How does a protein grip a helical surface on which greasy side chains lie among long, charged ones? Covering isoleucine and methionine is generally rewarding, but the lysines and glutamates beside them need either water or a suitable partner. That is the problem posed by this target, a four helix bundle protein, and the binder facing it is a nanobody. Every structure here is a computer model, and every verdict on whether a mutation helps, harms or leaves binding alone is calculated, not measured.

Target sequence: MYEEISKLIAFQKAHELVIELYKITAHFPREEIYSLTSQLRRSTASVPSNIVEGRARETNAEYKRFLIIARGSIEETRYHLLLSRDLKYISAEQYQNLENKACEVSKMLNALIKKINS

Starting nanobody: EVQLVESGGGVVQPGGSLRLSCAASGSTGRLLIMAWYRQAPGKQRELVALIDSTIGTISADSVKGRFTISRVNAKDTVYLQMNSLRPEDTALYYCYMLRLIGDDGDDYWGQGTLVTVSS

Here is the predicted structure of the unmutated complex.
Amino acid sequence: MYEEISKLIAFQKAHELVIELYKITAHFPREEIYSLTSQLRRSTASVPSNIVEGRARETNAEYKRFLIIARGSIEETRYHLLLSRDLKYISAEQYQNLENKACEVSKMLNALIKKINS
Amino acid sequence: EVQLVESGGGVVQPGGSLRLSCAASGSTGRLLIMAWYRQAPGKQRELVALIDSTIGTISADSVKGRFTISRVNAKDTVYLQMNSLRPEDTALYYCYMLRLIGDDGDDYWGQGTLVTVSS
Repeated sequence: MYEEISKLIAFQKAHELVIELYKITAHFPREEIYSLTSQLRRSTASVPSNIVEGRARETNAEYKRFLIIARGSIEETRYHLLLSRDLKYISAEQYQNLENKACEVSKMLNALIKKINS
Repeated sequence: EVQLVESGGGVVQPGGSLRLSCAASGSTGRLLIMAWYRQAPGKQRELVALIDSTIGTISADSVKGRFTISRVNAKDTVYLQMNSLRPEDTALYYCYMLRLIGDDGDDYWGQGTLVTVSS
């Protein structure tokens, strides 16, 4: 029950973050298309993708492995958000809003990973 | 320790309405997700509806448009408004809440409140 509802919500939050980041990065400078824009979109999309992949696995060990990959991807996304702010591609307010959303996904993934160990 | 107390169950005719409520007590932690589950005799427990502060509400397809989950601002209370009730909605309805403090996740279940839809 915890795992079922928690992974549903983590997926939904991550998916909405992907959509939001696609919209925001559409306004990044064209020179970033194959750099920051691509990297941010890729790392963010990897989060819900790995949650879904983990649900398809037969063992808790395989499931946990995909959740750990998703956790790594959300941390990479958090760094790219910080960089985007420092390069002035997003405002401090936009950064804080996106960072709060990414942090919540990270916390949910951590709690899921802990629950699988117990 | 969080304790959940449901109320509002009962017997109602098809097409009728009921409002379930669930109050949480005994915790200072933040409740992240609030939900209602149900279990009909001989069936597995299933999610009916959930509410989350950032993504809003999600409802099962079988109750979409008929049931509405809501929460009271600043309170750890969740409601399920059930309209246009059908005999297949007969079940034991459970309140469920998930708390996340840092990266420690705990979940809590109520004792259940019985809803019977029959003529």

Residues are numbered sequentially along each chain, not by an antibody scheme. Mutations are always in the nanobody, mostly in or beside its binding loops, CDR1, CDR2 and CDR3. Each step is made on, and compared with, the best design so far.

## Step 1: D52G

Q: What happens when D52G removes an acidic side chain from CDR2?

A: The design is far less likely to bind, by the model. D52 forms a salt bridge with the target's K13, and with glycine the complex cannot be placed reliably. Losing the charge pair and loosening the loop may both contribute.

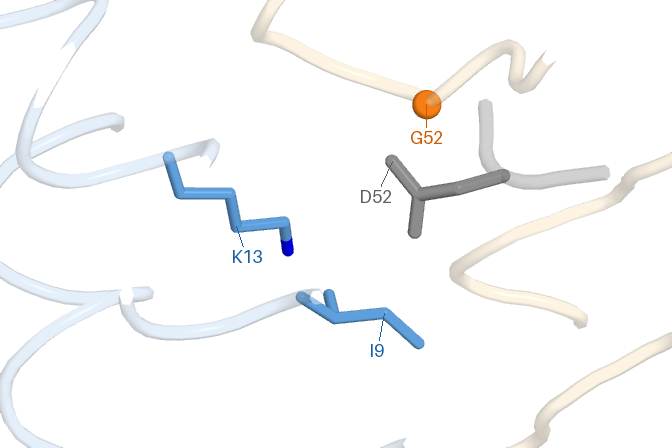
D52G beside the target's I9 and K13, with the old side chain gray, the new residue orange and target residues blue. Only one of the repeated predictions is pictured each time, with dashes for its possible hydrogen bonds; a bond that most other predictions lack is treated as absent in the text.

## Step 2: D103R

Q: How does the charge reversal D103R fare in CDR3?

A: It ranks far worse. D103 rests against the target's N110, while the arginine variant finds no dependable binding position. The target's K107 and K114 are nearby, so repulsion between positive charges is a plausible cause.

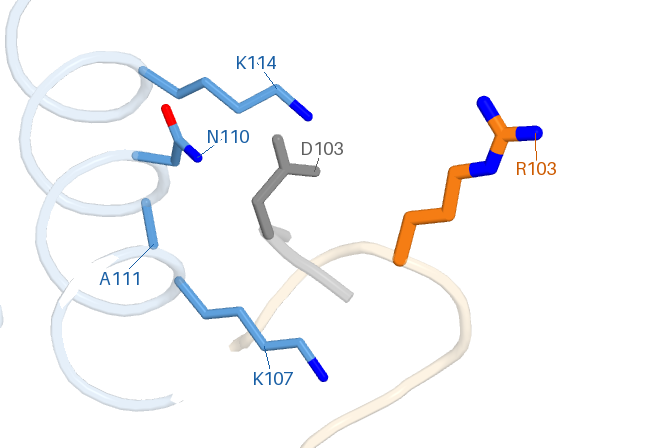
D103R laid onto the earlier pose, with the target's K107, N110, A111 and K114.

## Step 3: I55V

Q: What does trimming one carbon from CDR2 with I55V do?

A: Predicted binding is about unchanged. I55 lies across the target's I9, Q12, K13 and E16, whereas valine keeps only Q12. The extra reach apparently adds little. With no gain, I55 stays.

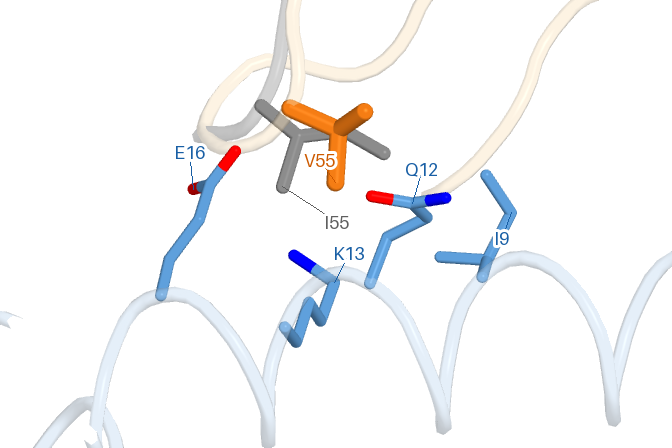
I55V with the target's I9, Q12, K13 and E16.

## Step 4: Y96L and L100I

Q: What comes of making Y96L and L100I together in CDR3?

A: The pair is predicted to bind much more weakly. Beforehand, Y96 meets the target's I5, and L100 meets its K107 and M108; afterwards, the model cannot settle on a complex. One mutation removes an aromatic ring and the other moves a branch, and this step cannot separate their effects.

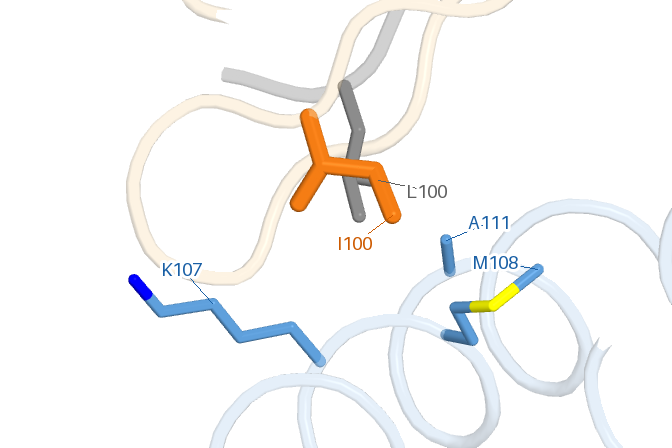
L100I with the target's K107, M108 and A111.

## Step 5: I33L and G105A

Q: How does the design respond to I33L in CDR1 plus G105A in CDR3?

A: Its ranking falls a long way. I33 sits on the target's I5 and I9, and G105 grazes its Y2, A111 and K115. The variant has no trustworthy pose. Leucine may fit the nonpolar patch poorly, or alanine may crowd the loop, but neither is tested alone.

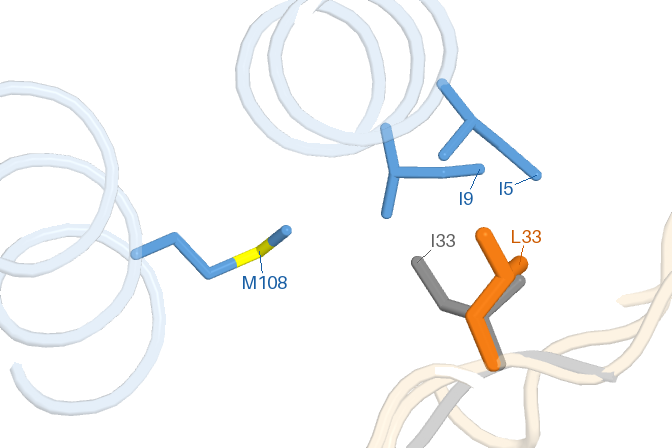
I33L laid onto the earlier pose, with the target's I5, I9 and M108.

## Step 6: L50M

Q: And L50M, which exchanges one nonpolar CDR2 residue for another?

A: The model makes binding far less likely. L50 presses against the target's I5 and I9, and with methionine the docking becomes uncertain. A longer, floppier chain may suit this patch less well than a compact, branched one.

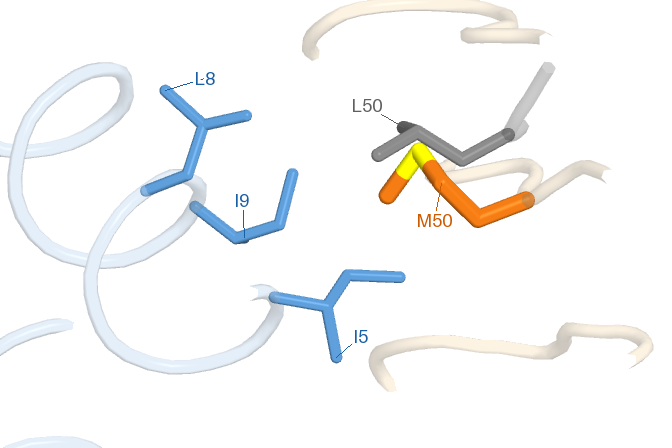
L50M with the target's I5, L8 and I9.

## Step 7: D106T

Q: What follows when D106T takes a negative charge out of CDR3?

A: The design ranks worse. D106 only brushes the target's Y2, yet the threonine variant cannot be positioned with confidence. So faint a contact does not explain the loss; the aspartate may help shape the loop.

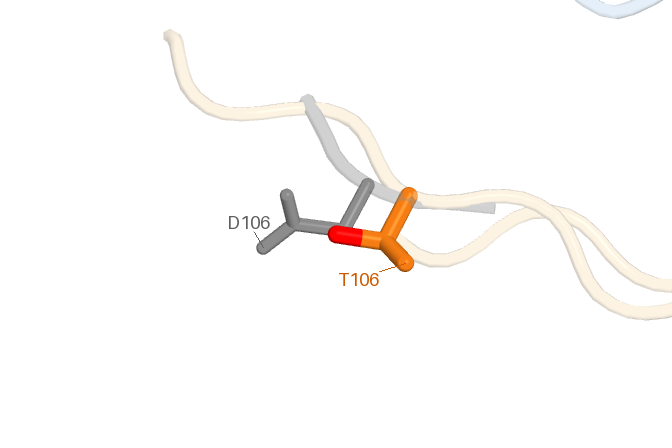
D106T, with no target residue close enough to draw.

## Step 8: M34A

Q: What is the effect of shortening a CDR1 side chain with M34A?

A: Much weaker binding is predicted. M34 has no lasting contact with the target, but alanine leaves the complex ill defined. This position usually points into a nanobody's core, so a cavity there could unsettle neighbours such as the binder's I33.

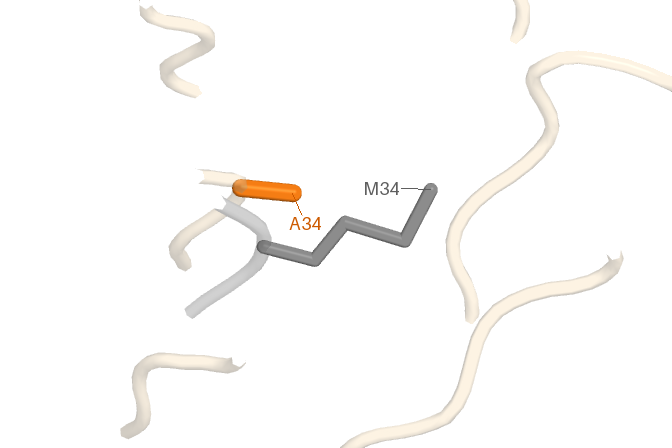
M34A, with no target residue near enough to show.

## Step 9: D103K

Q: Where does D103K, a lysine in CDR3, leave the design?

A: Far lower in the ranking. The aspartate's contact with the target's N110 gives way to an uncertain pose, as it does with arginine. Both results fit the idea that this lysine-rich stretch of the target disfavors another long, positive side chain.

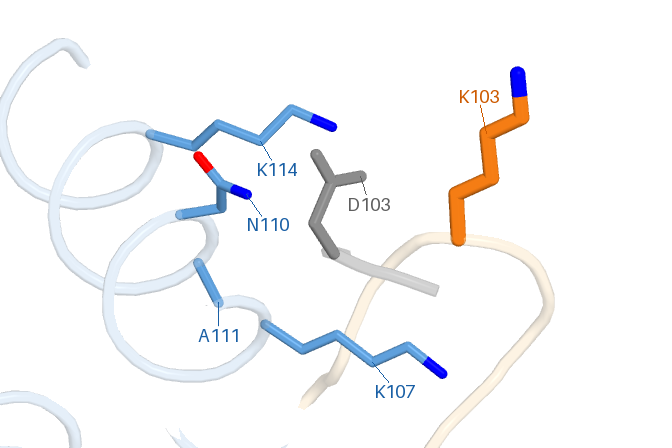
D103K laid onto the earlier pose, with the target's K107, N110, A111 and K114.

## Step 10: D107V

Q: What if D107V replaces an acid in CDR3 with a nonpolar residue?

A: Binding becomes far less likely, by the model. D107 leans on the target's Y2, and the valine variant has no convincing placement. Valine may disturb the loop or remove a useful charge; the contact alone does not say which.

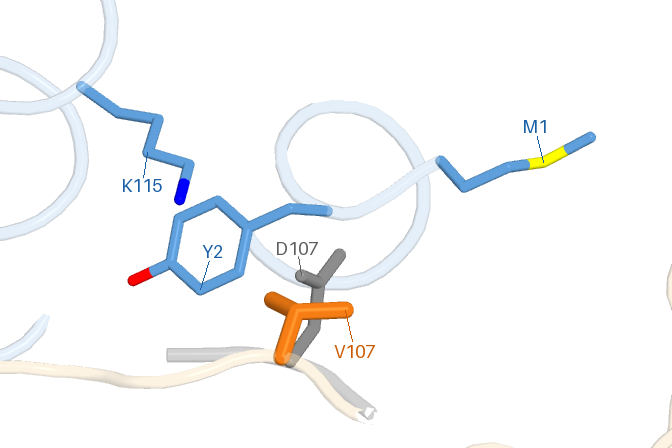
D107V laid onto the earlier pose, with the target's M1, Y2 and K115.

## Step 11: A35V

Q: What does a little more bulk at the end of CDR1, A35V, do?

A: The design is predicted to bind more tightly. Valine, like alanine, only skims the target's I5, but its surroundings shift. The binder's Y37 now reaches I5 while L50 loses it, and the binder's Y96 gains the target's M1 and a hydrogen bond to the backbone of its Y2. The benefit is probably indirect, through reseating these neighbours. A35V is carried forward.

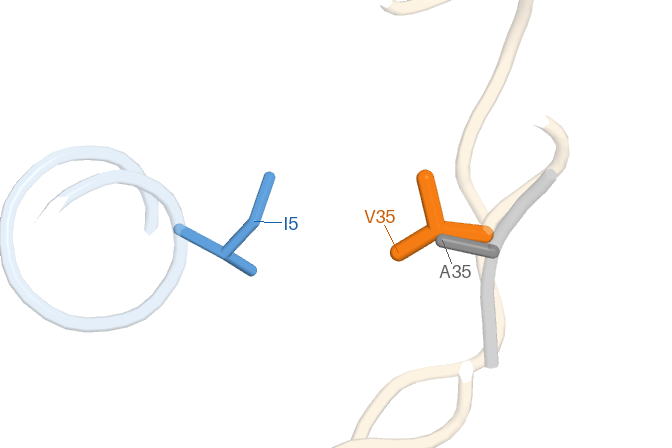
A35V beside the target's I5.

## Step 12: I55K

Q: How does I55K, which adds a charge to CDR2, turn out?

A: It ranks far worse. In the best design so far, I55 touches the target's Q12 and K13; with lysine, no reliable complex emerges. Since valine is tolerated in step 3, the likely trouble is a long, positive side chain beside K13, even with the target's E16 nearby.

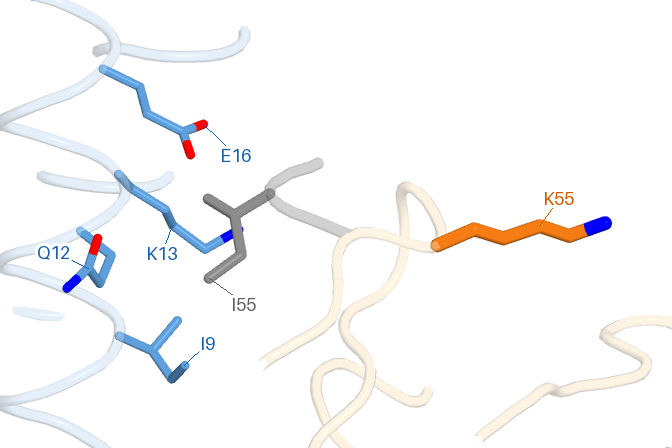
I55K laid onto the earlier pose, with the target's I9, Q12, K13 and E16.

## Step 13: L100H

Q: What happens when L100H puts a polar ring into CDR3?

A: Predicted binding weakens greatly. L100 covers the target's K107 and M108, and histidine leaves the pose in doubt. Methionine and the stalk of lysine offer a greasy surface, which probably gives the ring's nitrogens little to pair with.

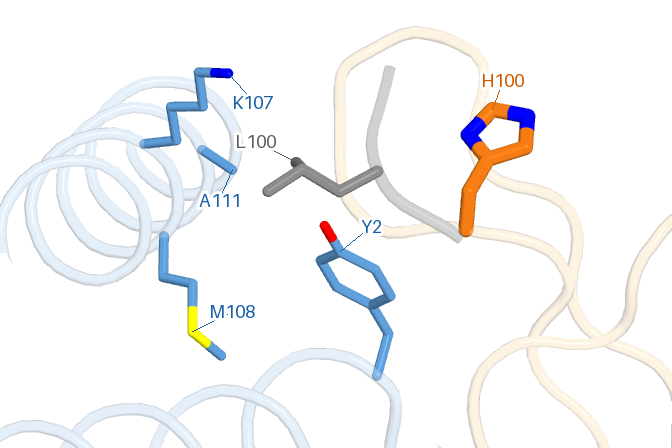
L100H with the target's Y2, K107, M108 and A111.

## Step 14: G102I

Q: How does CDR3 respond to gaining a side chain through G102I?

A: The variant is far less likely to bind, by the model. G102 makes only glancing contact with the target's K107, and the isoleucine version cannot be docked confidently. Contacts explain little here, but glycine may allow a bend that isoleucine resists.

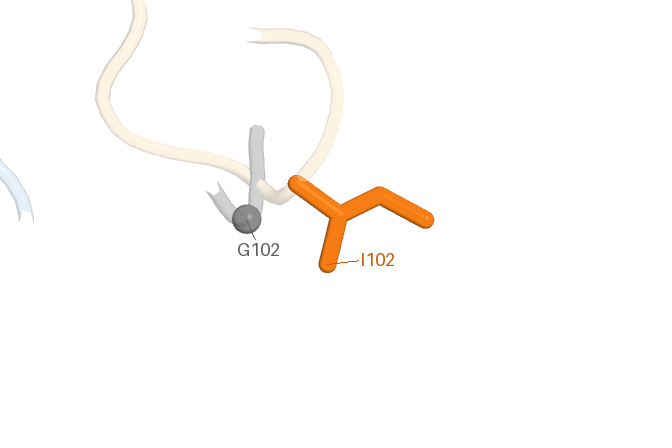
G102I, with no target residue close enough to draw.

## Step 15: L100I

Q: What does L100I do by itself in CDR3?

A: It ranks better. Leucine touches the target's K107 and M108, while isoleucine touches M108 and A111, a more uniformly nonpolar seat that may explain the gain. The binder's L31 also picks up the target's E104. This casts suspicion on Y96L in step 4, although that design also lacks A35V. L100I is kept.

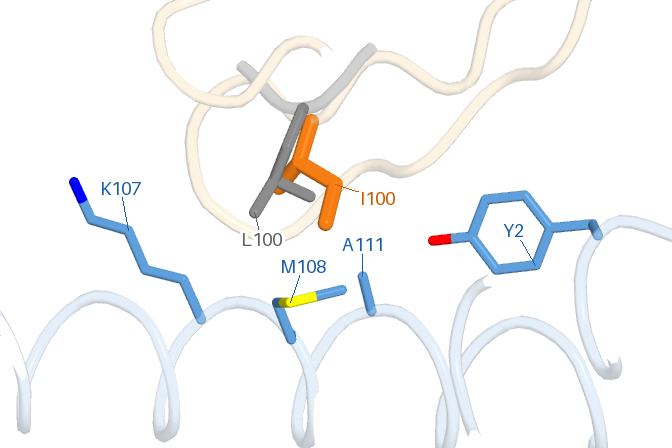
L100I with the target's Y2, K107, M108 and A111.

## Step 16: L50V and L98I

Q: What results from pairing L50V in CDR2 with L98I in CDR3?

A: Tighter binding is predicted. Both positions keep their target partners: I9 for residue 50, and Y2, I5 and S6 for residue 98. Elsewhere, the binder's I33 gains the target's M108 and its D103 hydrogen-bonds to the target's N110, though its D52 comes near the like-charged target residue E104. Branching close to the backbone may improve the overall fit, but neither mutation can claim the credit alone. Both join the best design so far.

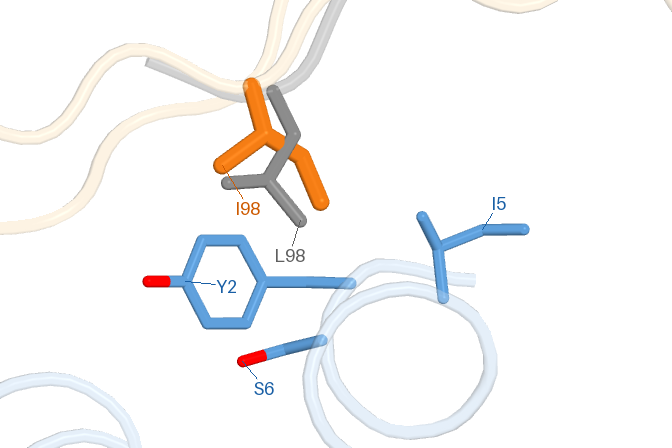
L98I with the target's Y2, I5 and S6.

## Step 17: I100L

Q: What happens when I100L restores the original CDR3 leucine in this setting?

A: The design ranks worse. The side chain moves from the target's M108 and A111 back to K107 and M108. The binder's L31 loses the target's E104, and the hydrogen bond from the binder's D103 to N110 disappears. Its D52 also moves away from E104, evidently without making up for this. Side-chain shape again seems to matter, and I100 stays.

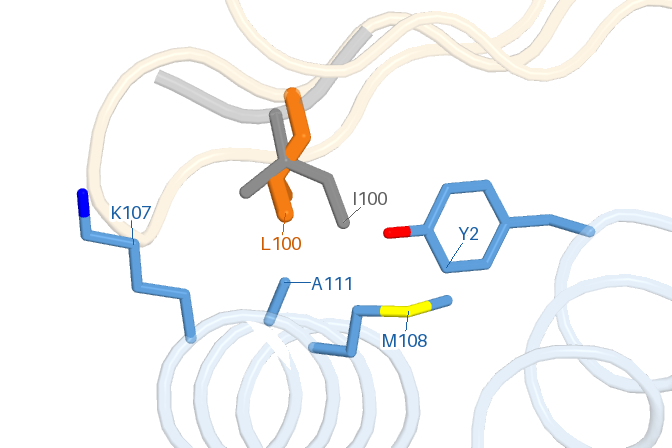
I100L with the target's Y2, K107, M108 and A111.

## Step 18: I55L and G102Y

Q: How do I55L in CDR2 and G102Y in CDR3 fare together?

A: They are predicted to bind much more weakly. Residue 55 keeps the target's K13 and E16 but loses I9 and Q12, while tyrosine, like glycine, hardly reaches the target's K107. The binder's I58 gains the target's Q12, and its D103 trades the hydrogen bond to N110 for a salt bridge with the target's K114. New contacts, then, guarantee nothing. Step 14 makes the lost glycine a suspect, but the blame cannot be assigned.

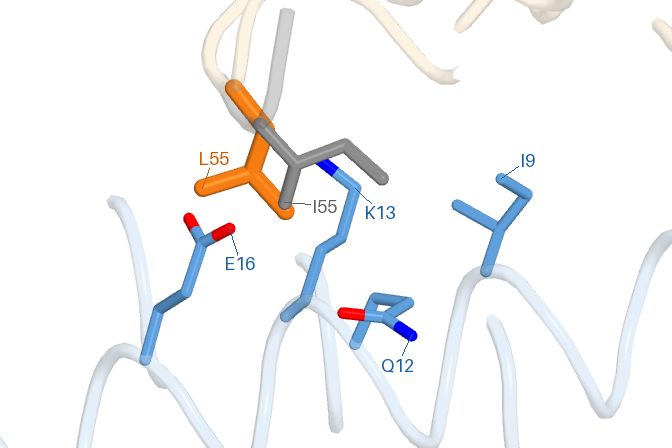
I55L with the target's I9, Q12, K13 and E16.

## What the target wants

The best design overall comes from step 16 and carries A35V, L50V, L98I and L100I. It ranks far better than the start, and its interface is modelled with confidence.

Final nanobody: EVQLVESGGGVVQPGGSLRLSCAASGSTGRLLIMVWYRQAPGKQRELVAVIDSTIGTISADSVKGRFTISRVNAKDTVYLQMNSLRPEDTALYYCYMIRIIGDDGDDYWGQGTLVTVSS

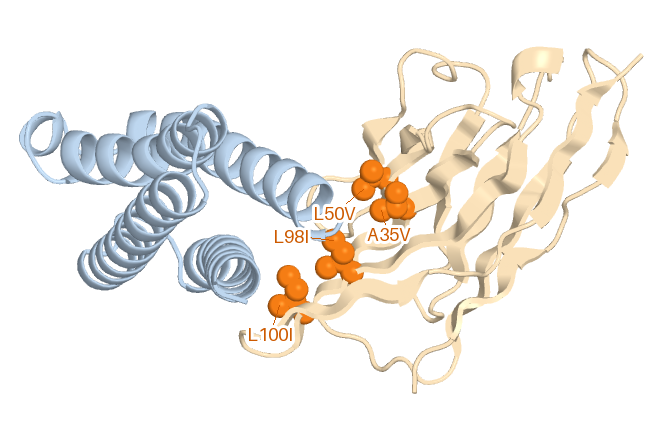
The whole final complex, with the target pale blue, the binder pale orange and the side chains that differ from the start as orange spheres.

At the centre, the predictions favor compact, branched, nonpolar side chains. The binder's I33, V50, I98 and I100 together cover the target's Y2, I5, I9, M108 and A111, with V35 apparently helping indirectly. The binder's aromatic Y37, Y96 and W109 gather around the target's M1, and Y96 hydrogen-bonds to the backbone of its Y2. Binder position 55 accepts isoleucine or valine.

Around the rim, they favor acids facing the target's lysines and polar groups. The binder's D52 pairs with K13, D104 with K114 and D103 with N110, while its T54 hydrogen-bonds to the target's E104, although D104 and T54 are never varied.

They argue against positive charges at binder positions 55 and 103, methionine at 50, and histidine or leucine at 100. They also favor keeping the binder's D107, along with M34, G102 and D106, which appear to matter despite having little or no contact with the target.